User: The target is a dinitrogenase iron-molybdenum cofactor biosynthesis domain-containing protein from Eubacteriales: MRIAVPSHNGDIYKSCANSRQFMIFEVEDERVVSIEKRYSFIKKPEAVADLLYEYNVSVLICNDIGSRTRKAIRDHHIELIPGVIGEVNDAVIRYLSGERIGVPEYMYTCFNDEN

The starting design is a 94-residue minibinder: SEEEEIELIVAFLLQRVAERIKEEAKDDDEAIEILFEVIDEYAEGYSGEEVLEIMKRALERLGEAGLLSEEAAEELVEEAERQAELARAAEASS

Here is the predicted structure of the unmutated complex.
Amino acid sequence: MRIAVPSHNGDIYKSCANSRQFMIFEVEDERVVSIEKRYSFIKKPEAVADLLYEYNVSVLICNDIGSRTRKAIRDHHIELIPGVIGEVNDAVIRYLSGERIGVPEYMYTCFNDEN
Amino acid sequence: SEEEEIELIVAFLLQRVAERIKEEAKDDDEAIEILFEVIDEYAEGYSGEEVLEIMKRALERLGEAGLLSEEAAEELVEEAERQAELARAAEASS
């Protein structure tokens, strides 16, 4: 399975749709087997969601996410874990350990869509 | 003209990016991160298509200058074009 995190200098980036970089974690048997950085050139909600789908991402861990991006991610059946702050590696490790991370209310909260 | 304006911003950005890459970047990933940080800081007010062109030209010139491996520069230019095509196809279907 693949977990994506919008990232900047190893920290979770504040905005999903405006992130230039995603760290992609390949996970086998609940262990990270590889990490790669992928770059986003188009700052549009639907374009970001389509890119993650094309990368076979099944889980998106992020901080803020606007309503258009949230809809596009959910339409691709990507599991969304919003409202996570801090270091990317720590968030992924906590998720894989079974910890409930993020803020579930962010699934329904109106944030400013970056577009 | 738009072409002249893009060339001016690319030249401006490359001077700032080159200095930071030489001082700070340990590998291609760090160089790319510096480039995108500088572009996003200075390209406010440009369209998405203009920013994309600025990115591609900057990547090409960094590769030519040896501040980014030519392989990484070529791969990222190709990826930028691929992502732009994907976005255009999505718009055409809406």

Where do they meet?

Reply: Binder helices 2, 3 and 4 face the target's strand from Lys37 to Ser40, the following loop carrying Phe41 and Ile42, and the helix bearing Leu51 and Glu54. Target Arg20 lies alongside. All structures and binding outcomes here are computational estimates, with none measured.

User: Binder Ile32 packs against target Tyr39, and binder Glu33 bonds with target Gln21 and Lys37. In which direction do isoleucine 32 to tyrosine and glutamate 33 to alanine push binding?

Reply: Sharply downward, in the prediction. Tyr32 still meets target Tyr39, but Ala33 has no lasting partner. Losing those polar links may contribute, though neither substitution is isolated.

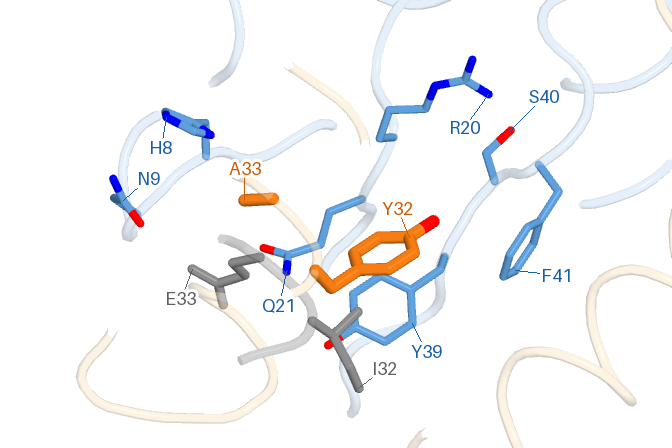
Isoleucine 32 to tyrosine and glutamate 33 to alanine near target Tyr39 and Gln21, with old side chains gray, new ones orange and target residues blue. Here and below, any dashes link polar atoms that lie close in one sampled model; the text counts only contacts that most of the models share.

User: Binder Gln83 hydrogen-bonds to the target backbone at Tyr39 and Phe41. What happens with glutamine 83 to phenylalanine plus glutamate 33 to aspartate?

Reply: Predicted binding gets much weaker. Phe83 lies against target Phe41, Ile42 and Leu51, but its ring cannot replace those hydrogen bonds. The shorter Asp33 only grazes the target.

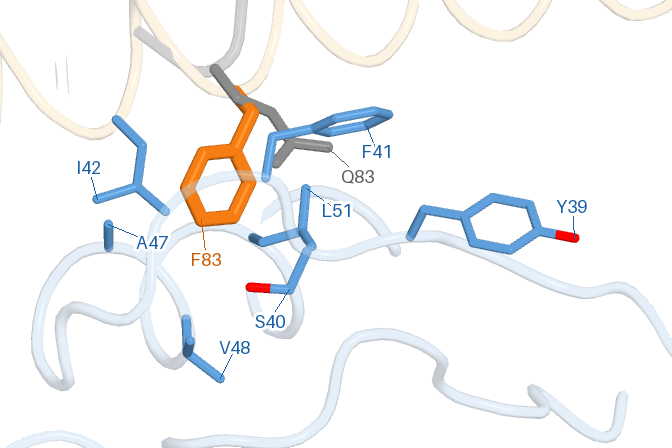
Glutamine 83 to phenylalanine near target Phe41, Ile42 and Leu51.

User: Binder Glu79 contacts target Phe41 and Tyr55, and binder Leu86 meets target Asp50. Assess whether glutamate 79 to phenylalanine with leucine 86 to phenylalanine damages binding.

Reply: It does; modelled binding suffers badly. Phe79 makes little contact and loses the hydrogen bond to target Tyr55. Phe86 sits against target Asp50 and Glu54, probably poor company for a nonpolar ring.

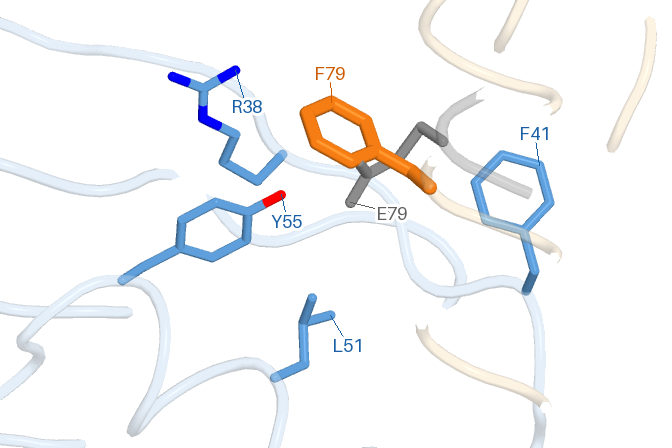
Glutamate 79 to phenylalanine near target Arg38, Phe41 and Tyr55.

User: After glutamate 79 to glutamine, leucine 86 to methionine and, away from the interface, glutamate 49 to valine, is binding more or less avid?

Reply: Less avid, the prediction suggests. Gln79 hydrogen-bonds to the backbone of target Tyr39, while binder Gln83 loses that bond. Met86 reaches target Leu51 and Val49 stays clear. The contacts single out no cause.

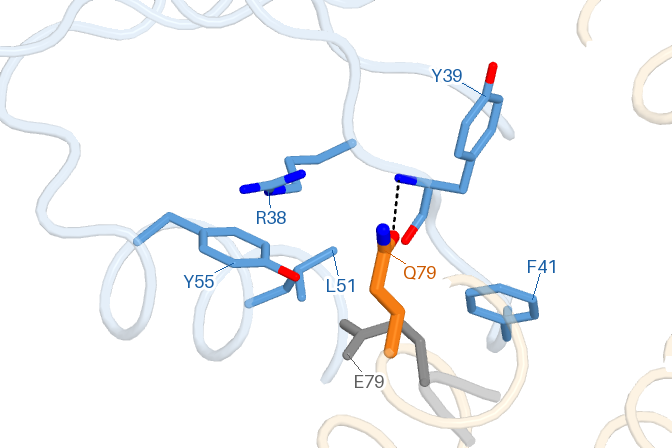
Glutamate 79 to glutamine near target Tyr39, Phe41 and Tyr55.

User: Binder Leu76 rests on target Phe41, and binder Ala84 brushes target Ile42. Does the mutant with leucine 76 to glutamate and alanine 84 to glutamine lose affinity?

Reply: Yes, predicted affinity falls steeply, and no reliable bound arrangement emerges. Placing a charge in the nonpolar patch around target Phe41 is a plausible cause.

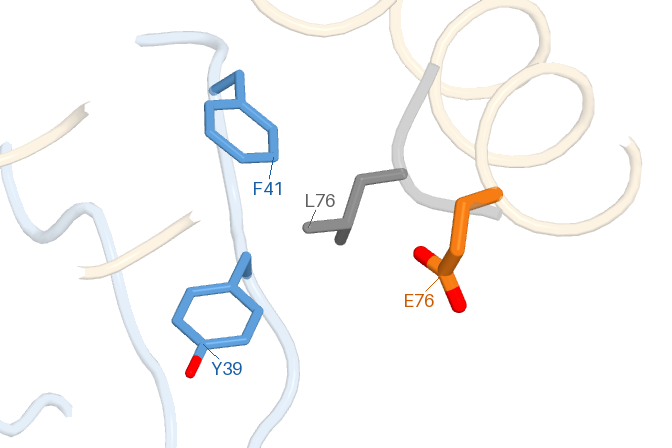
Leucine 76 to glutamate near target Tyr39 and Phe41.

User: Binder Ile32 and Leu52 touch target Tyr39 and Phe41, respectively. Is the mutant with isoleucine 32 to valine and leucine 52 to tyrosine a poorer binder than the running best?

Reply: Yes, it is predicted to be poorer. Val32 keeps its partner, but Tyr52 finds none, perhaps because the ring fits badly in leucine's space.

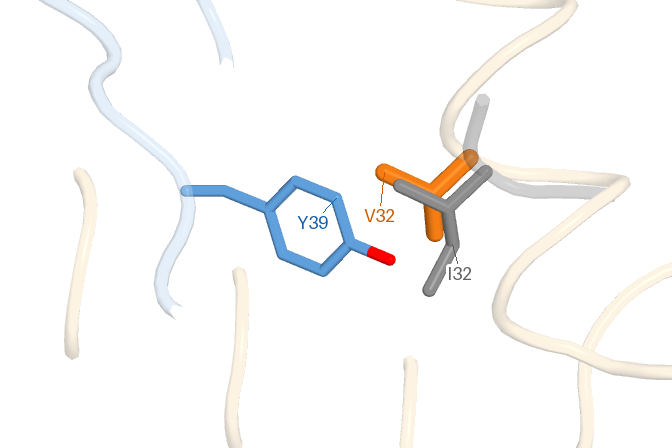
Isoleucine 32 to valine near target Tyr39.

User: Returning to those polar contacts and Leu52, which way do glutamate 33 to aspartate, leucine 52 to valine and glutamine 83 to phenylalanine push binding?

Reply: Far downward, as computed. Asp33 keeps its bonds to target Gln21 and Lys37, and Val52 touches target Phe41 and Ile42. Suspicion therefore falls on Phe83 and its missing backbone bonds.

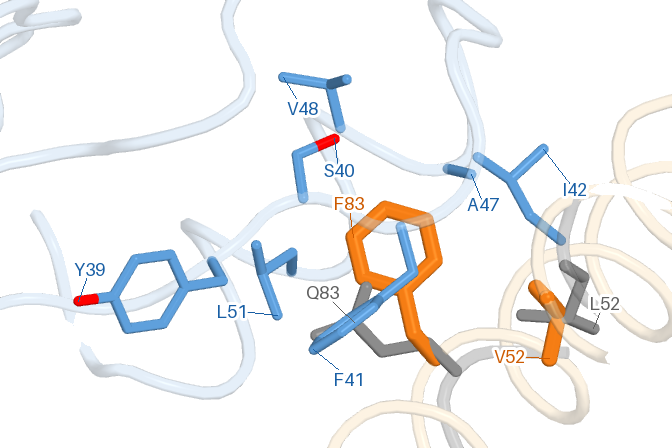
Glutamine 83 to phenylalanine and leucine 52 to valine near target Phe41 and Ile42.

User: Binder Asp40 forms salt bridges with target Arg20 and Lys43, and binder Glu91 with target Lys44. What if we combine aspartate 40 to tyrosine, glutamate 91 to aspartate and glutamine 83 to phenylalanine?

Reply: Predicted binding weakens greatly, leaving no trustworthy placement. Removing an acid from beside two positive residues probably compounds the loss of glutamine's hydrogen bonds.

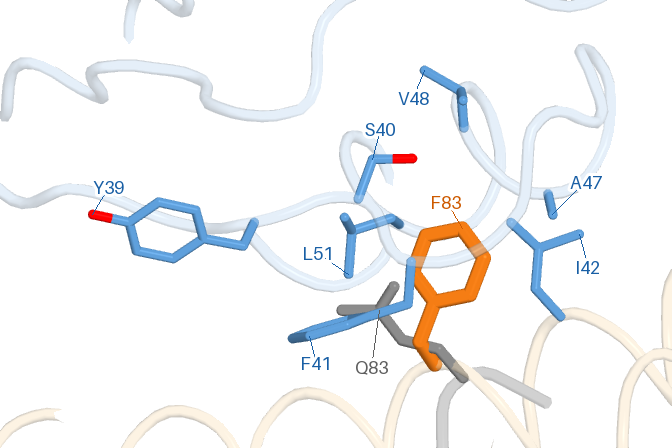
Glutamine 83 to phenylalanine near target Tyr39, Phe41 and Leu51.

User: Binder Asp29 contacts target Lys37 and Tyr39, and binder Ala80 meets target Phe41. Do aspartate 29 to leucine, aspartate 40 to asparagine and alanine 80 to proline damage binding?

Reply: They do, severely, in the prediction, and the complex is too uncertain for reading contacts. Two acids facing positive residues disappear, and proline may distort helix 4.

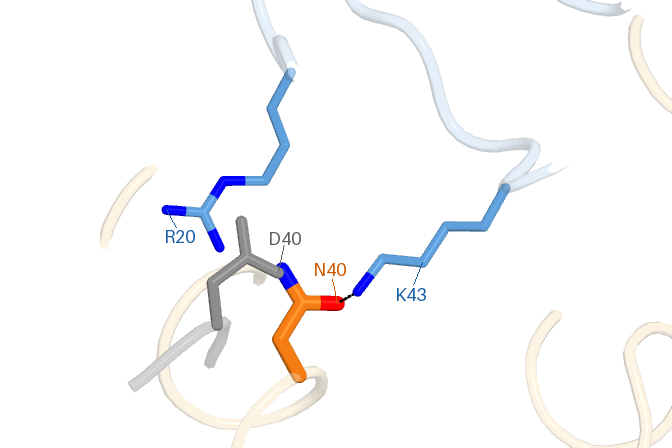
Aspartate 40 to asparagine near target Arg20 and Lys43.

User: Binder Phe36 spans target Arg20, Tyr39 and Phe41, and binder Arg82 pairs with target Glu54. After phenylalanine 36 to leucine, arginine 82 to tyrosine and aspartate 29 to phenylalanine, is binding more or less avid?

Reply: Much less avid, by the modelling. Leu36 no longer reaches target Tyr39, while Phe29 and Tyr82 hardly engage. Reduced packing and the lost salt bridge could both matter.

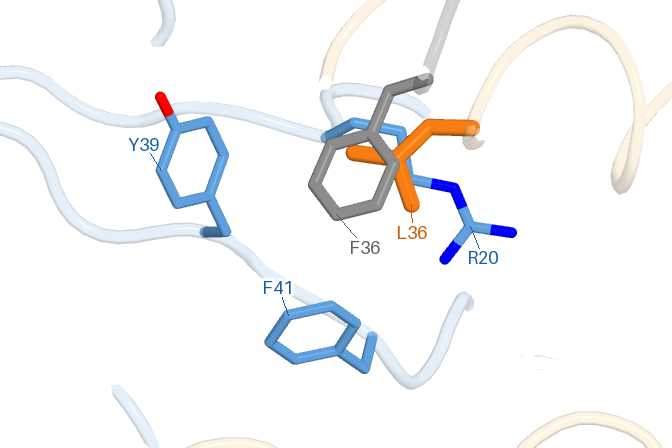
Phenylalanine 36 to leucine near target Arg20, Tyr39 and Phe41.

User: Binder Gly48 has no steady partner, while Glu79 and Ala80 flank target Phe41. Do glycine 48 to aspartate, glutamate 79 to glutamine and alanine 80 to valine cost affinity?

Reply: No, predicted affinity rises, and this mutant becomes the running best. Asp48 touches target Ile42, Val80 meets target Phe41, and Gln79 contacts target Arg38 and hydrogen-bonds to the Tyr39 backbone. Binder Glu75 also pairs with that arginine. Snugger packing may help, but Gln79 appeared in a weaker mutant too, and no substitution earns sole credit.

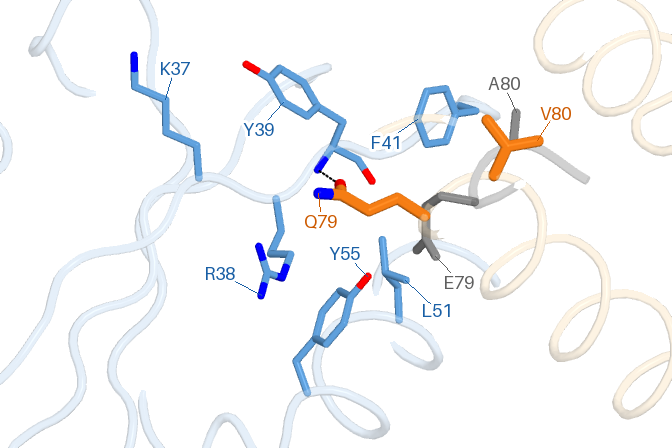
Glutamate 79 to glutamine and alanine 80 to valine near target Arg38, Tyr39 and Phe41.

User: Binder Glu33 now hydrogen-bonds to target His8, and Ile32 still meets target Tyr39. Is the mutant with isoleucine 32 to tyrosine and glutamate 33 to glycine poorer than the running best?

Reply: No, it is predicted to be equivalent, and is not kept. Tyr32 holds its contact and Gly33 makes none. Glu33 seems dispensable here; the contacts don't explain why the similar earlier mutant fared so badly.

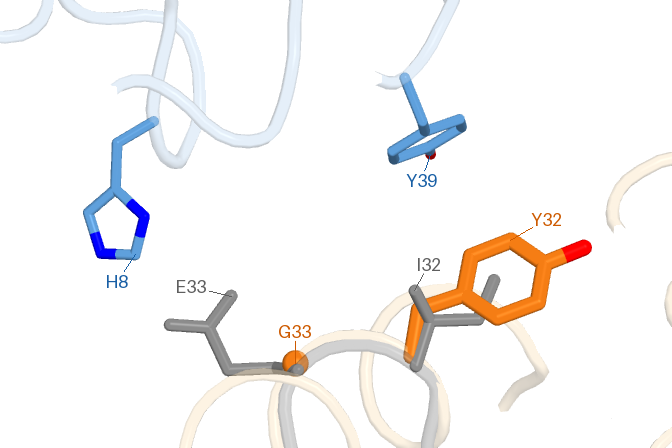
Isoleucine 32 to tyrosine and glutamate 33 to glycine near target His8 and Tyr39.

User: Binder Asp29 now pairs with target Lys37, and binder Val51 skims target Phe41 and Ile42. Where do aspartate 29 to glutamate and valine 51 to tryptophan push binding?

Reply: Nowhere much, as predicted, so the running best stands. Glu29 preserves the salt bridge. Trp51 hydrogen-bonds to the backbone of target Phe41, but binder Gln79 leaves that ring, possibly offsetting the gain.

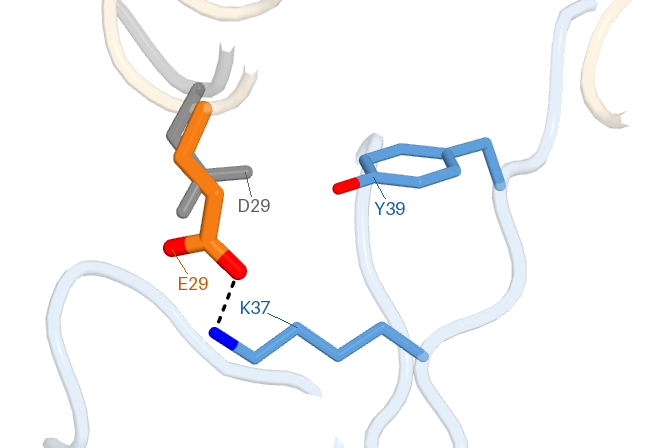
Aspartate 29 to glutamate near target Lys37 and Tyr39.

User: Binder Leu86 now lies against target Leu51 and Glu54. What happens with leucine 86 to phenylalanine and, opposite target His8, glutamate 33 to proline?

Reply: Expected binding drops steeply. Pro33 makes no contact and may disrupt helix 2. Phe86 keeps leucine's partners, but binder Arg82 stops packing against target Glu54, which suggests crowding.

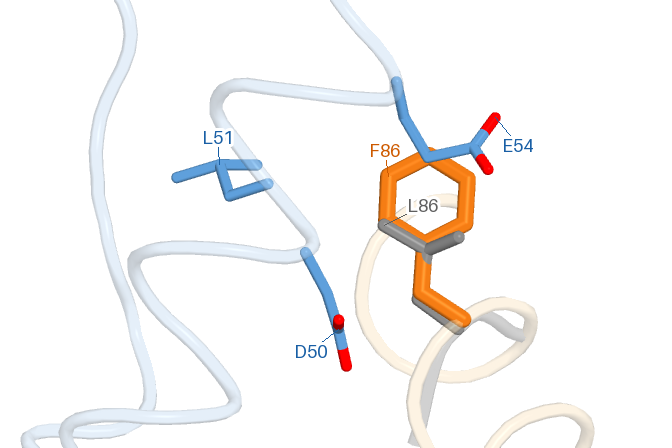
Leucine 86 to phenylalanine near target Leu51 and Glu54.

User: Binder Phe36 still spans its three target partners. Assess whether phenylalanine 36 to valine with leucine 86 to phenylalanine damages binding.

Reply: It does; predicted binding suffers heavily. Val36 misses target Tyr39, as leucine did. Phe86 adds target Ala47 and Asp50, yet Arg82 again loses its packing. Either change in size could be responsible.

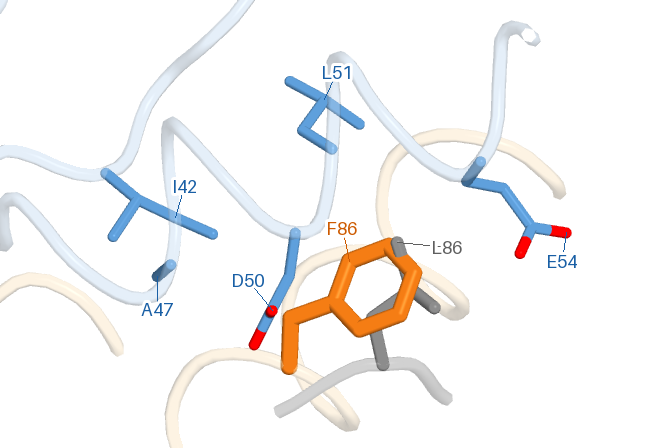
Leucine 86 to phenylalanine near target Ala47, Asp50, Leu51 and Glu54.

User: Binder Met55 rests against target Phe41, and binder Ser93 has no partner. After methionine 55 to histidine and serine 93 to alanine, is binding more or less avid?

Reply: More avid, in the prediction, and both substitutions join the running best. His55 stays against target Phe41 and hydrogen-bonds to target Arg20, while binder Asp48 pairs with target Lys44. A polar ring plausibly suits this aromatic and charged corner, though Ala93, still out of contact, might help by stabilizing its helix.

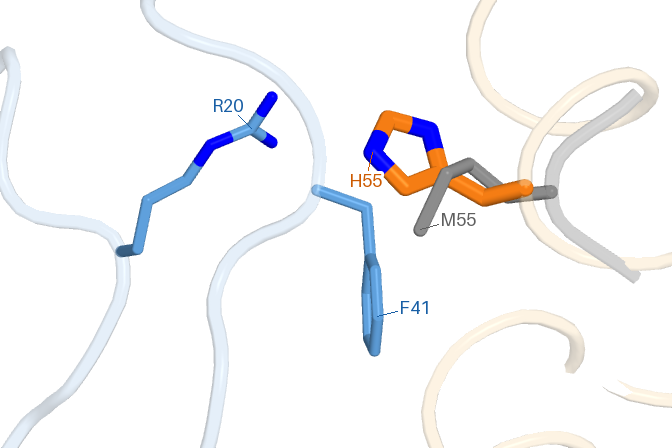
Methionine 55 to histidine near target Arg20 and Phe41.

User: Binder Gln83 now hydrogen-bonds to target Ser40 and the Phe41 backbone, Leu52 touches target Ile42, and Leu86 touches target Leu51 and Glu54. Do glutamine 83 to phenylalanine, leucine 52 to valine and leucine 86 to methionine cost affinity?

Reply: Yes, predicted affinity falls. Val52 and Met86 retain the old contacts, while Phe83 packs without either hydrogen bond. Every mutant containing Phe83 fares worse, although it never appears alone.

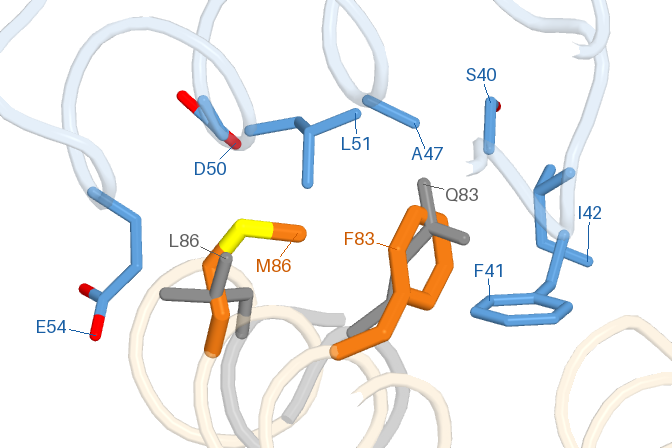
Glutamine 83 to phenylalanine and leucine 86 to methionine near target Ser40, Phe41 and Leu51.

User: Binder Glu33 now only grazes target His8, and binder Asp27 sits in a loop without a partner. Do glutamate 33 to aspartate and aspartate 27 to asparagine make a poorer binder than the running best?

Reply: No, a computed equivalent, which is not kept. Asp33 hydrogen-bonds to target His8 and Asn27 stays clear, suggesting that this peripheral bond adds little.

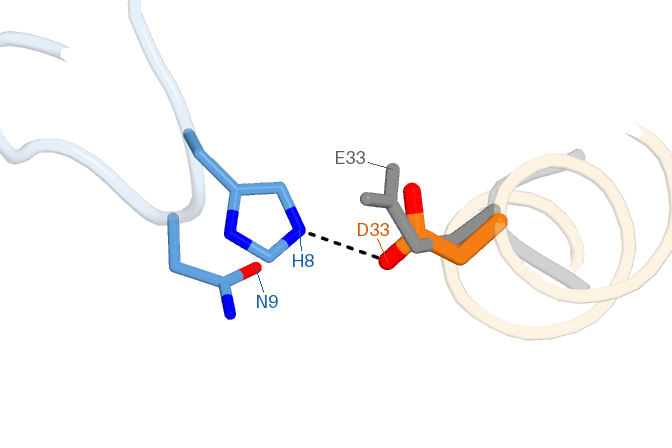
Glutamate 33 to aspartate near target His8 and Asn9.

User: Which design is best overall?

Reply: The one combining glycine 48 to aspartate, methionine 55 to histidine, glutamate 79 to glutamine, alanine 80 to valine and serine 93 to alanine. It is predicted to bind far better than the start, with a confidently modelled interface: SEEEEIELIVAFLLQRVAERIKEEAKDDDEAIEILFEVIDEYAEGYSDEEVLEIHKRALERLGEAGLLSEEAAEELVEQVERQAELARAAEAAS

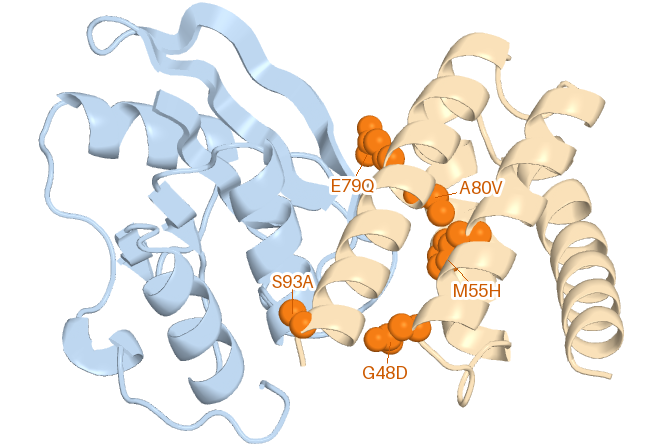
The final complex, with the target pale blue, the binder pale orange and side chains that differ from the start as orange spheres.

User: What does this target want from a binder?

Reply: The predictions favor close packing around target Tyr39, Phe41 and Ile42, supplied by the binder's aromatic Phe36 and aliphatic Ile32, Leu52, Leu76 and Val80. Binder Gln79 and Gln83 add hydrogen bonds to the target backbone, His55 links target Phe41 and Arg20, and Leu86 covers target Leu51.

Around the rim, they favor complementary charge: binder acids at 29, 40, 48 and 75 facing target Lys37, Arg20 with Lys43, Lys44 and Arg38, respectively, and binder Arg82 facing target Glu54.

With the caution that substitutions always come in groups, the predictions argue against phenylalanine at binder positions 79, 83 or 86, shrinking Phe36, charging position 76, neutralizing Asp40 and putting proline in the contacting helices.